# Fitting a minibinder to a sodium:proton antiporter

A lone cysteine sits in the largely hydrophobic binding site of this target, a sodium:proton antiporter from Pasteurellaceae (possibly one domain of it). A 68-residue minibinder lays two helices across the site.

Target: MLIKKISAALQLVVQFFWLMVKSGFATLFLIIKLQLKRKQSLRDRYVSFEIPNSSETGLAVLGCLISLTPGTTLLNIDTIRRKMLLHILDSDQTDEVIQEIRQKFIPHIVILFGNT

Starting binder: DEEYEAYDKLFESLIEELEGAKEIVISLLKKSGASKSLTKFFSFPFNVKLFQYKFGRKLFKILWKINN

All structures and changes in binding here come from computation, not measurement. Each trial edits the parent, the best binder so far, and its edits carry forward only if predicted binding improves.

## Trial 1

Q: Up, down or flat: predicted binding after E17D/F46T/K49F/W64T?

A: Far down. In the parent, binder Lys49 hydrogen-bonds to the backbone of target Ser67, Leu68 and Thr69, which a phenylalanine side chain cannot do. Binder Glu17, Phe46 and Trp64 also touch the target. The variant has no reliable pose, so the cause stays uncertain.

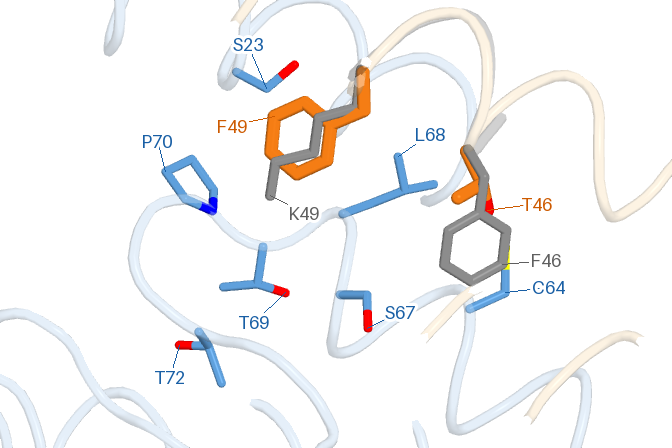
K49F/F46T near target Cys64 and Ser67 to Pro70, with old side chains gray, new ones orange and target residues blue. Each close-up shows one of several predicted models, with close polar atoms joined by dashes; only those that persist from model to model count as bonds in the text.

## Trial 2

Q: What would you expect from L28F/P45A/F46R/F60N?

A: Expect much weaker binding. Binder Phe28 leaves target Leu59 and Ala60 for Ile77 and Thr79. Binder Arg46 finds no lasting partner, Asn60 gives up target Ile31 and Leu34, and the pose shifts. Polar replacements probably suit these hydrophobic patches poorly.

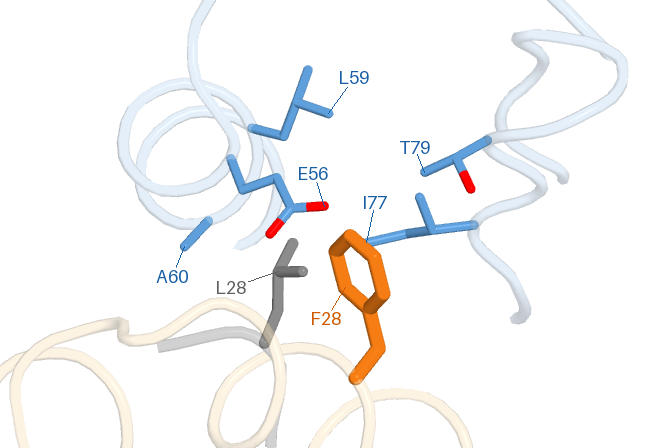
L28F among target Glu56, Leu59, Ala60, Ile77 and Thr79.

## Trial 3

Q: Which is predicted to bind more tightly, K31R/L63K or the parent?

A: The parent. Binder Arg31 gains a salt bridge to target Glu56, and binder Lys63 still meets target Gln35. However, binder Lys49 loses its bond to target Thr69 and its packing against Leu68, which may outweigh the gain.

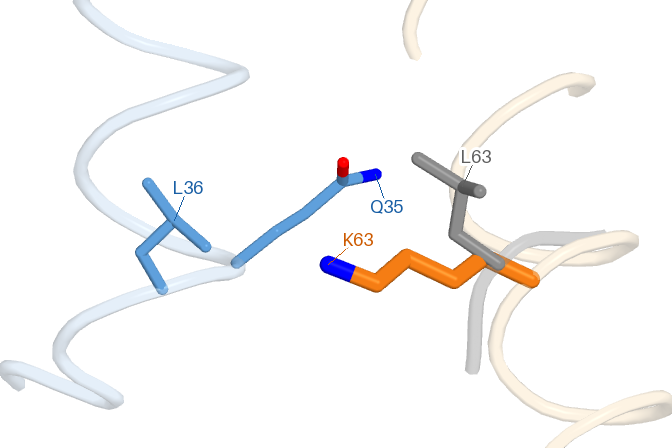
L63K beside target Gln35 and Leu36, with the old binder overlaid on the new pose.

## Trial 4

Q: Keep, cut or indifferent: L10I/V48L/Q52M/L63I?

A: Cut; predicted binding worsens. Binder Gln52 hydrogen-bonds to target Ser23 and the backbone of Met20 and Gly24. Methionine lacks the amide and merely rests against target Gly24. Binder Leu48 also only grazes target Met20, so the blame may be shared.

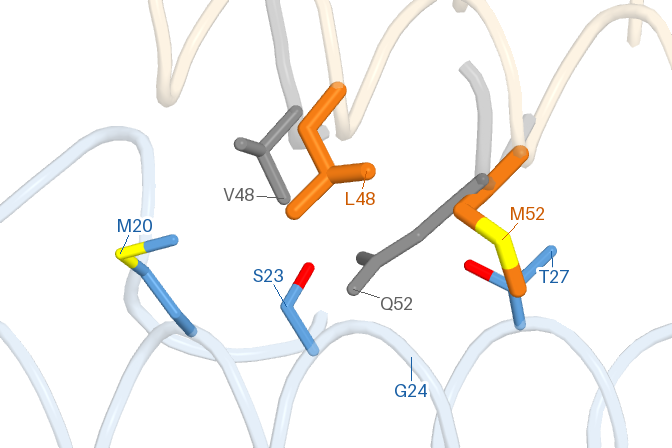
Q52M/V48L beside target Met20, Ser23 and Gly24.

## Trial 5

Q: Would swapping in V25Y/F42L be an upgrade?

A: No, a large predicted downgrade. Binder Val25 nestles against target Ala60, Gly63 and Cys64, whereas tyrosine keeps only Cys64. Such small residues let helices pack closely, probably leaving little room for a ring. Binder position 42 meanwhile loses target Phe16 and Cys64.

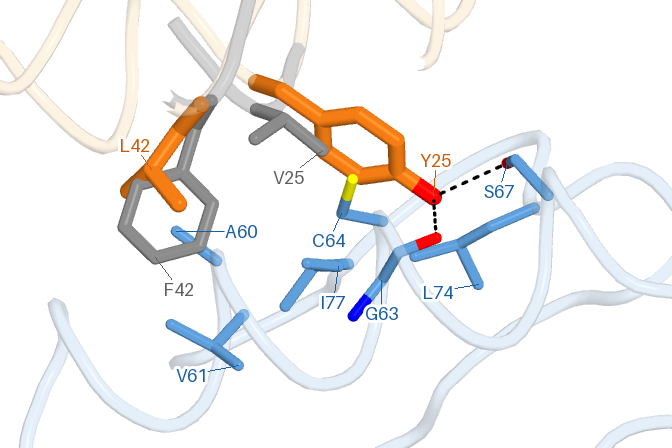
V25Y/F42L near target Ala60, Val61, Gly63 and Cys64.

## Trial 6

Q: Does predicted binding go up, go down or stay flat after A21S/V48Y/F60Y/L63I?

A: Down. Binder Ser21 gains hydrogen bonds to target Ser67 and Leu74, and binder Tyr48 to target Met20, but binder Gln52 loses target Gly24. Burying polar groups costs their contact with water, which the new bonds may not repay.

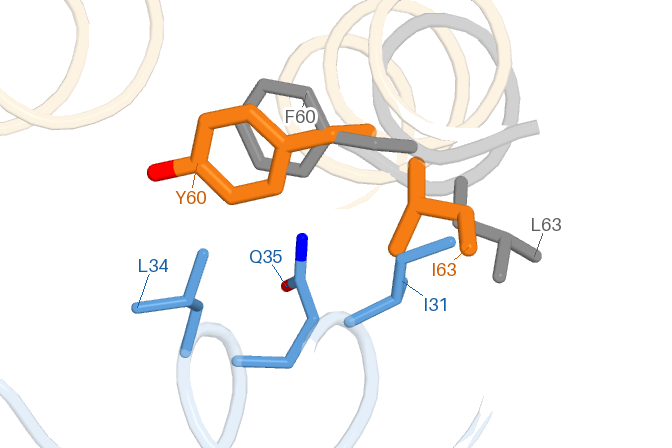
F60Y/L63I beside target Ile31, Leu34 and Gln35.

## Trial 7

Q: What should you expect if Y53P/L59D is applied?

A: Expect far weaker binding. No trustworthy pose emerges, leaving only inference: proline probably disrupts the binder's second helix, and aspartate puts a charge where binder Leu59 covers hydrophobic target Ile31.

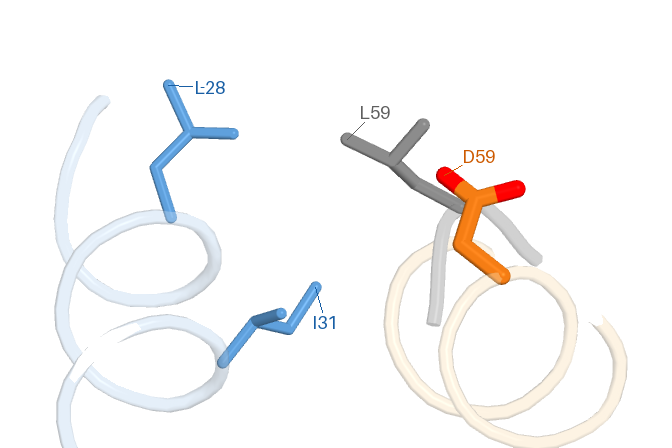
L59D near target Leu28 and Ile31.

## Trial 8

Q: Compare E3D/A21L with the parent: which has the tighter predicted binding?

A: The parent, by far. Binder Glu3 is peripheral, while Ala21 sits against target Leu74, where a larger side chain may not fit. The variant cannot be placed reliably, so crowding remains a guess.

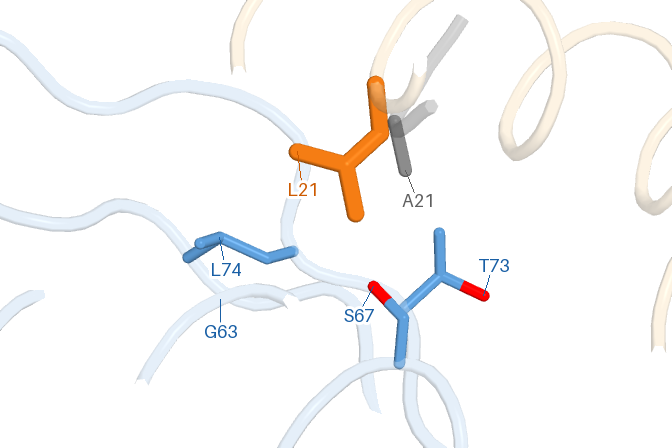
A21L among target Gly63, Ser67, Thr73 and Leu74.

## Trial 9

Q: What is the call on P45A/L59I: keep, cut or indifferent?

A: Indifferent; predicted binding is about flat, and the parent stays. Binder Ala45 retains target Phe16 but drops Cys64 and Leu68, while binder Phe41 picks up target Phe16, perhaps compensating. Binder Ile59 preserves the hydrophobic contact with target Ile31.

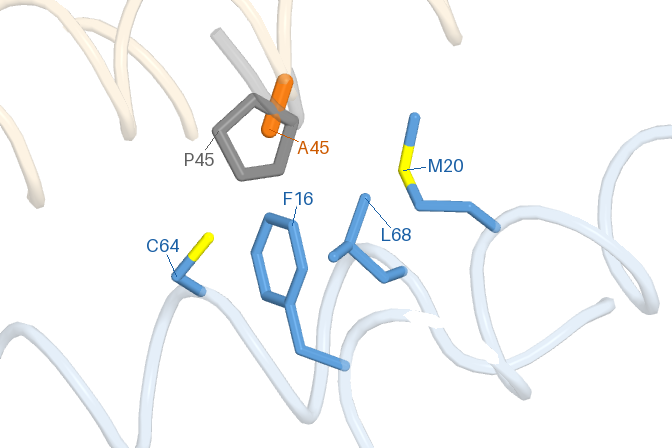
P45A among target Phe16, Met20, Cys64 and Leu68.

## Trial 10

Q: Suppose L28V/F60H goes in. Is that an upgrade?

A: No, a predicted downgrade. The shorter binder Val28 no longer reaches target Leu59. Binder His60 keeps target Leu34 but loses Ile31 and the hydrogen bond to Gln35. Both edits plausibly thin the hydrophobic cover.

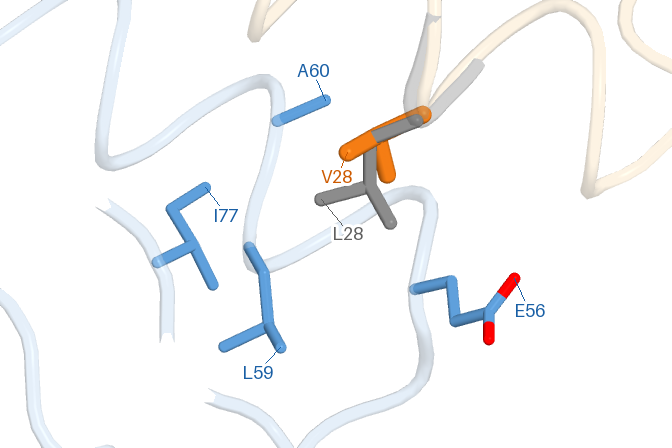
L28V beside target Glu56, Leu59, Ala60 and Ile77.

## Trial 11

Q: After K31S/P45A/K49I/L63F, is predicted binding up, down or flat?

A: Down. Binder Ile49 lies against target Met20 and Leu68 but cannot replace lysine's bonds to the target backbone. That loss is a likely contributor, and a new hydrogen bond from binder Ser31 to target Glu56 does not rescue the set.

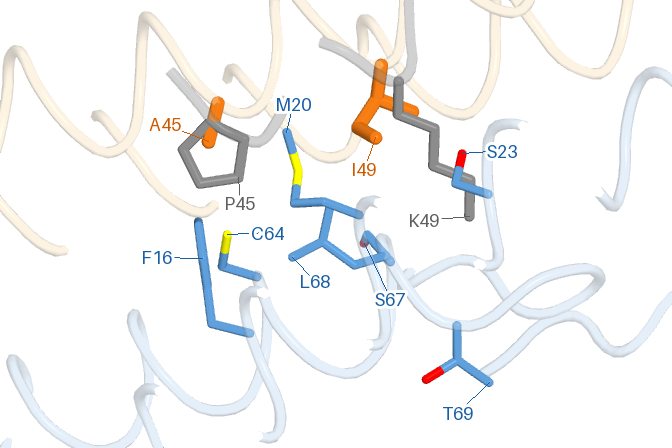
K49I/P45A near target Phe16, Met20 and Ser67 to Thr69.

## Trial 12

Q: What would you expect of L18Y/V48L/Q52L/G56K?

A: Expect much weaker binding. Binder Leu48 and Leu52 both disengage, erasing the glutamine's hydrogen bonds around target Ser23. Binder Lys56 reaches target Ile31, but its bulk in place of glycine may push the helices apart.

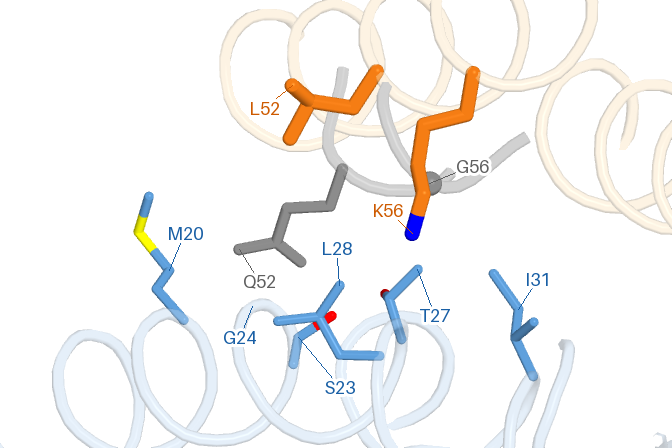
Q52L/G56K along target Met20, Ser23, Gly24, Thr27 and Ile31.

## Trial 13

Q: Between E23D/F46L and the parent, which is modelled to bind more tightly?

A: The variant, which becomes the parent. Binder Leu46 keeps target Cys64 and trades Ser67 for Leu68, plausibly a better hydrophobic match, while binder Pro45 gains target Met20. Binder position 23 makes no lasting contact either way, though an indirect effect is possible.

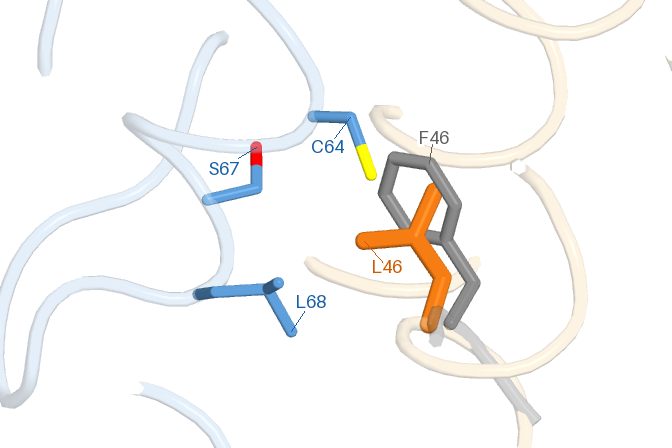
F46L beside target Cys64, Ser67 and Leu68.

## Trial 14

Q: Make a call on Y7H/L29D/P45V/K49S: keep, cut or indifferent?

A: Cut; predicted binding worsens sharply. Binder Ser49 appears too short to bond to the target backbone as lysine does. Binder Asp29 largely loses target Ala60 and brings a charge to a nonpolar contact.

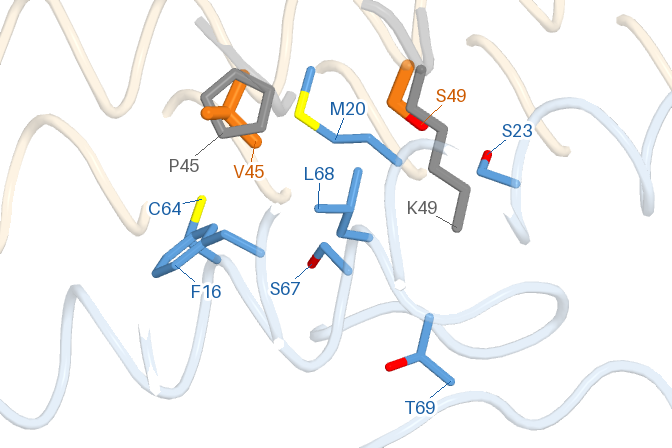
P45V/K49S near target Phe16, Ser23, Cys64 and Leu68.

## Trial 15

Q: Would Y7G/F42I/P45A/F60Y be an upgrade?

A: Yes, a predicted upgrade, and the new parent. Binder Ile42 keeps target Phe16 and exchanges Val61 for Cys64, while binder Tyr60 preserves phenylalanine's contacts. Binder Gly7 and Ala45 touch less, but binder Phe11, Leu38 and Phe41 gain target Ile31, Val61 and Phe16, respectively. Smaller side chains may let their neighbours settle, though no single edit can claim the credit.

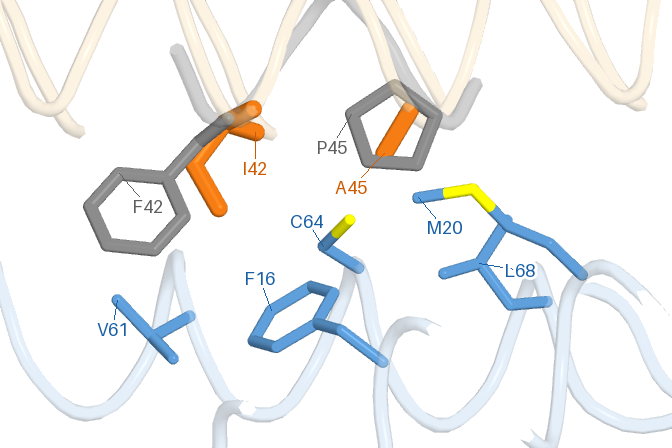
P45A/F42I among target Phe16, Met20, Val61, Cys64 and Leu68.

## Trial 16

Q: Up, down or flat: computed binding after L14M/L46F?

A: About flat, so the parent stays. Binder Met14 adds target Leu30 and binder Phe46 regains target Ser67, while binder Val25 loses target Cys64. This cautions against crediting leucine alone in trial 13.

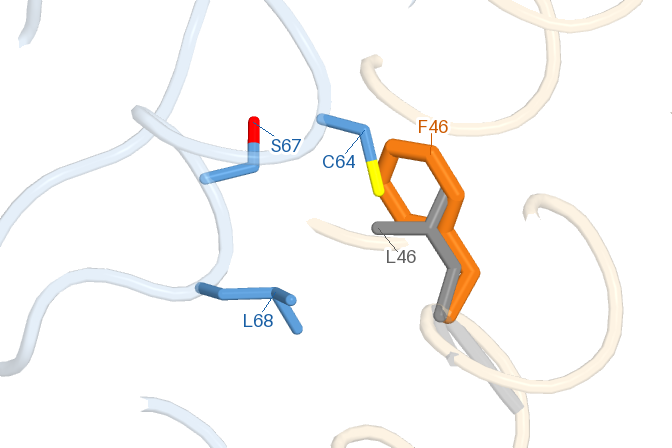
L46F beside target Cys64, Ser67 and Leu68.

## Trial 17

Q: What do you expect once E3F/F11P/L18D/A45T is applied?

A: Expect far weaker binding. Binder Phe11 covers target Leu30, Ile31 and Leu34; proline abandons that patch and probably distorts the first helix. Although unedited, binder Lys49 also loses its bonds to target Leu68 and Thr69.

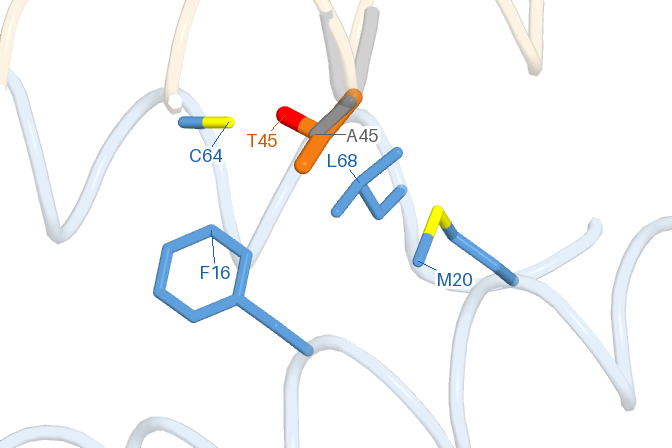
A45T among target Phe16, Met20, Cys64 and Leu68.

## What this target wants

The best design comes from trial 15, carries Y7G/E23D/F42I/P45A/F46L/F60Y, and is predicted to bind far better than the start.

Final binder: DEEYEAGDKLFESLIEELEGAKDIVISLLKKSGASKSLTKFISFALNVKLFQYKFGRKLYKILWKINN

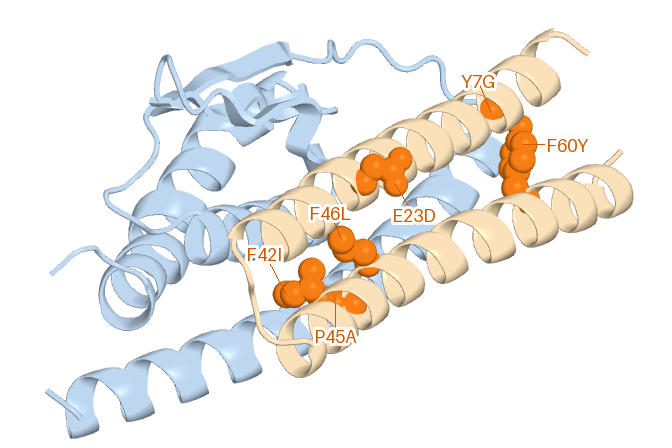
The final complex, with the target pale blue, the binder pale orange and side chains that differ from the start as orange spheres.

The predictions favor close hydrophobic packing around target Cys64, supplied by binder Val25, Ile42 and leucine or phenylalanine at 46, with alanine or proline at 45. Nearby, they favor a small binder Ala21 and leucines at 28 and 29. The patch around target Ile31 and Leu34 suits rings at binder positions 11 and 60 and an aliphatic residue at 59.

They also favor precise polar anchors: binder Lys49 against the backbone of target Ser67 to Thr69, and binder Gln52 around target Ser23. Every variant replacing either fares worse, though always alongside other edits. Binder Glu17 also keeps its bond to target His87.

With the same caution about combined edits, the predictions argue against bulk at binder positions 21 and 25, charge at 29, 46 and 59, and proline at 11 or 53.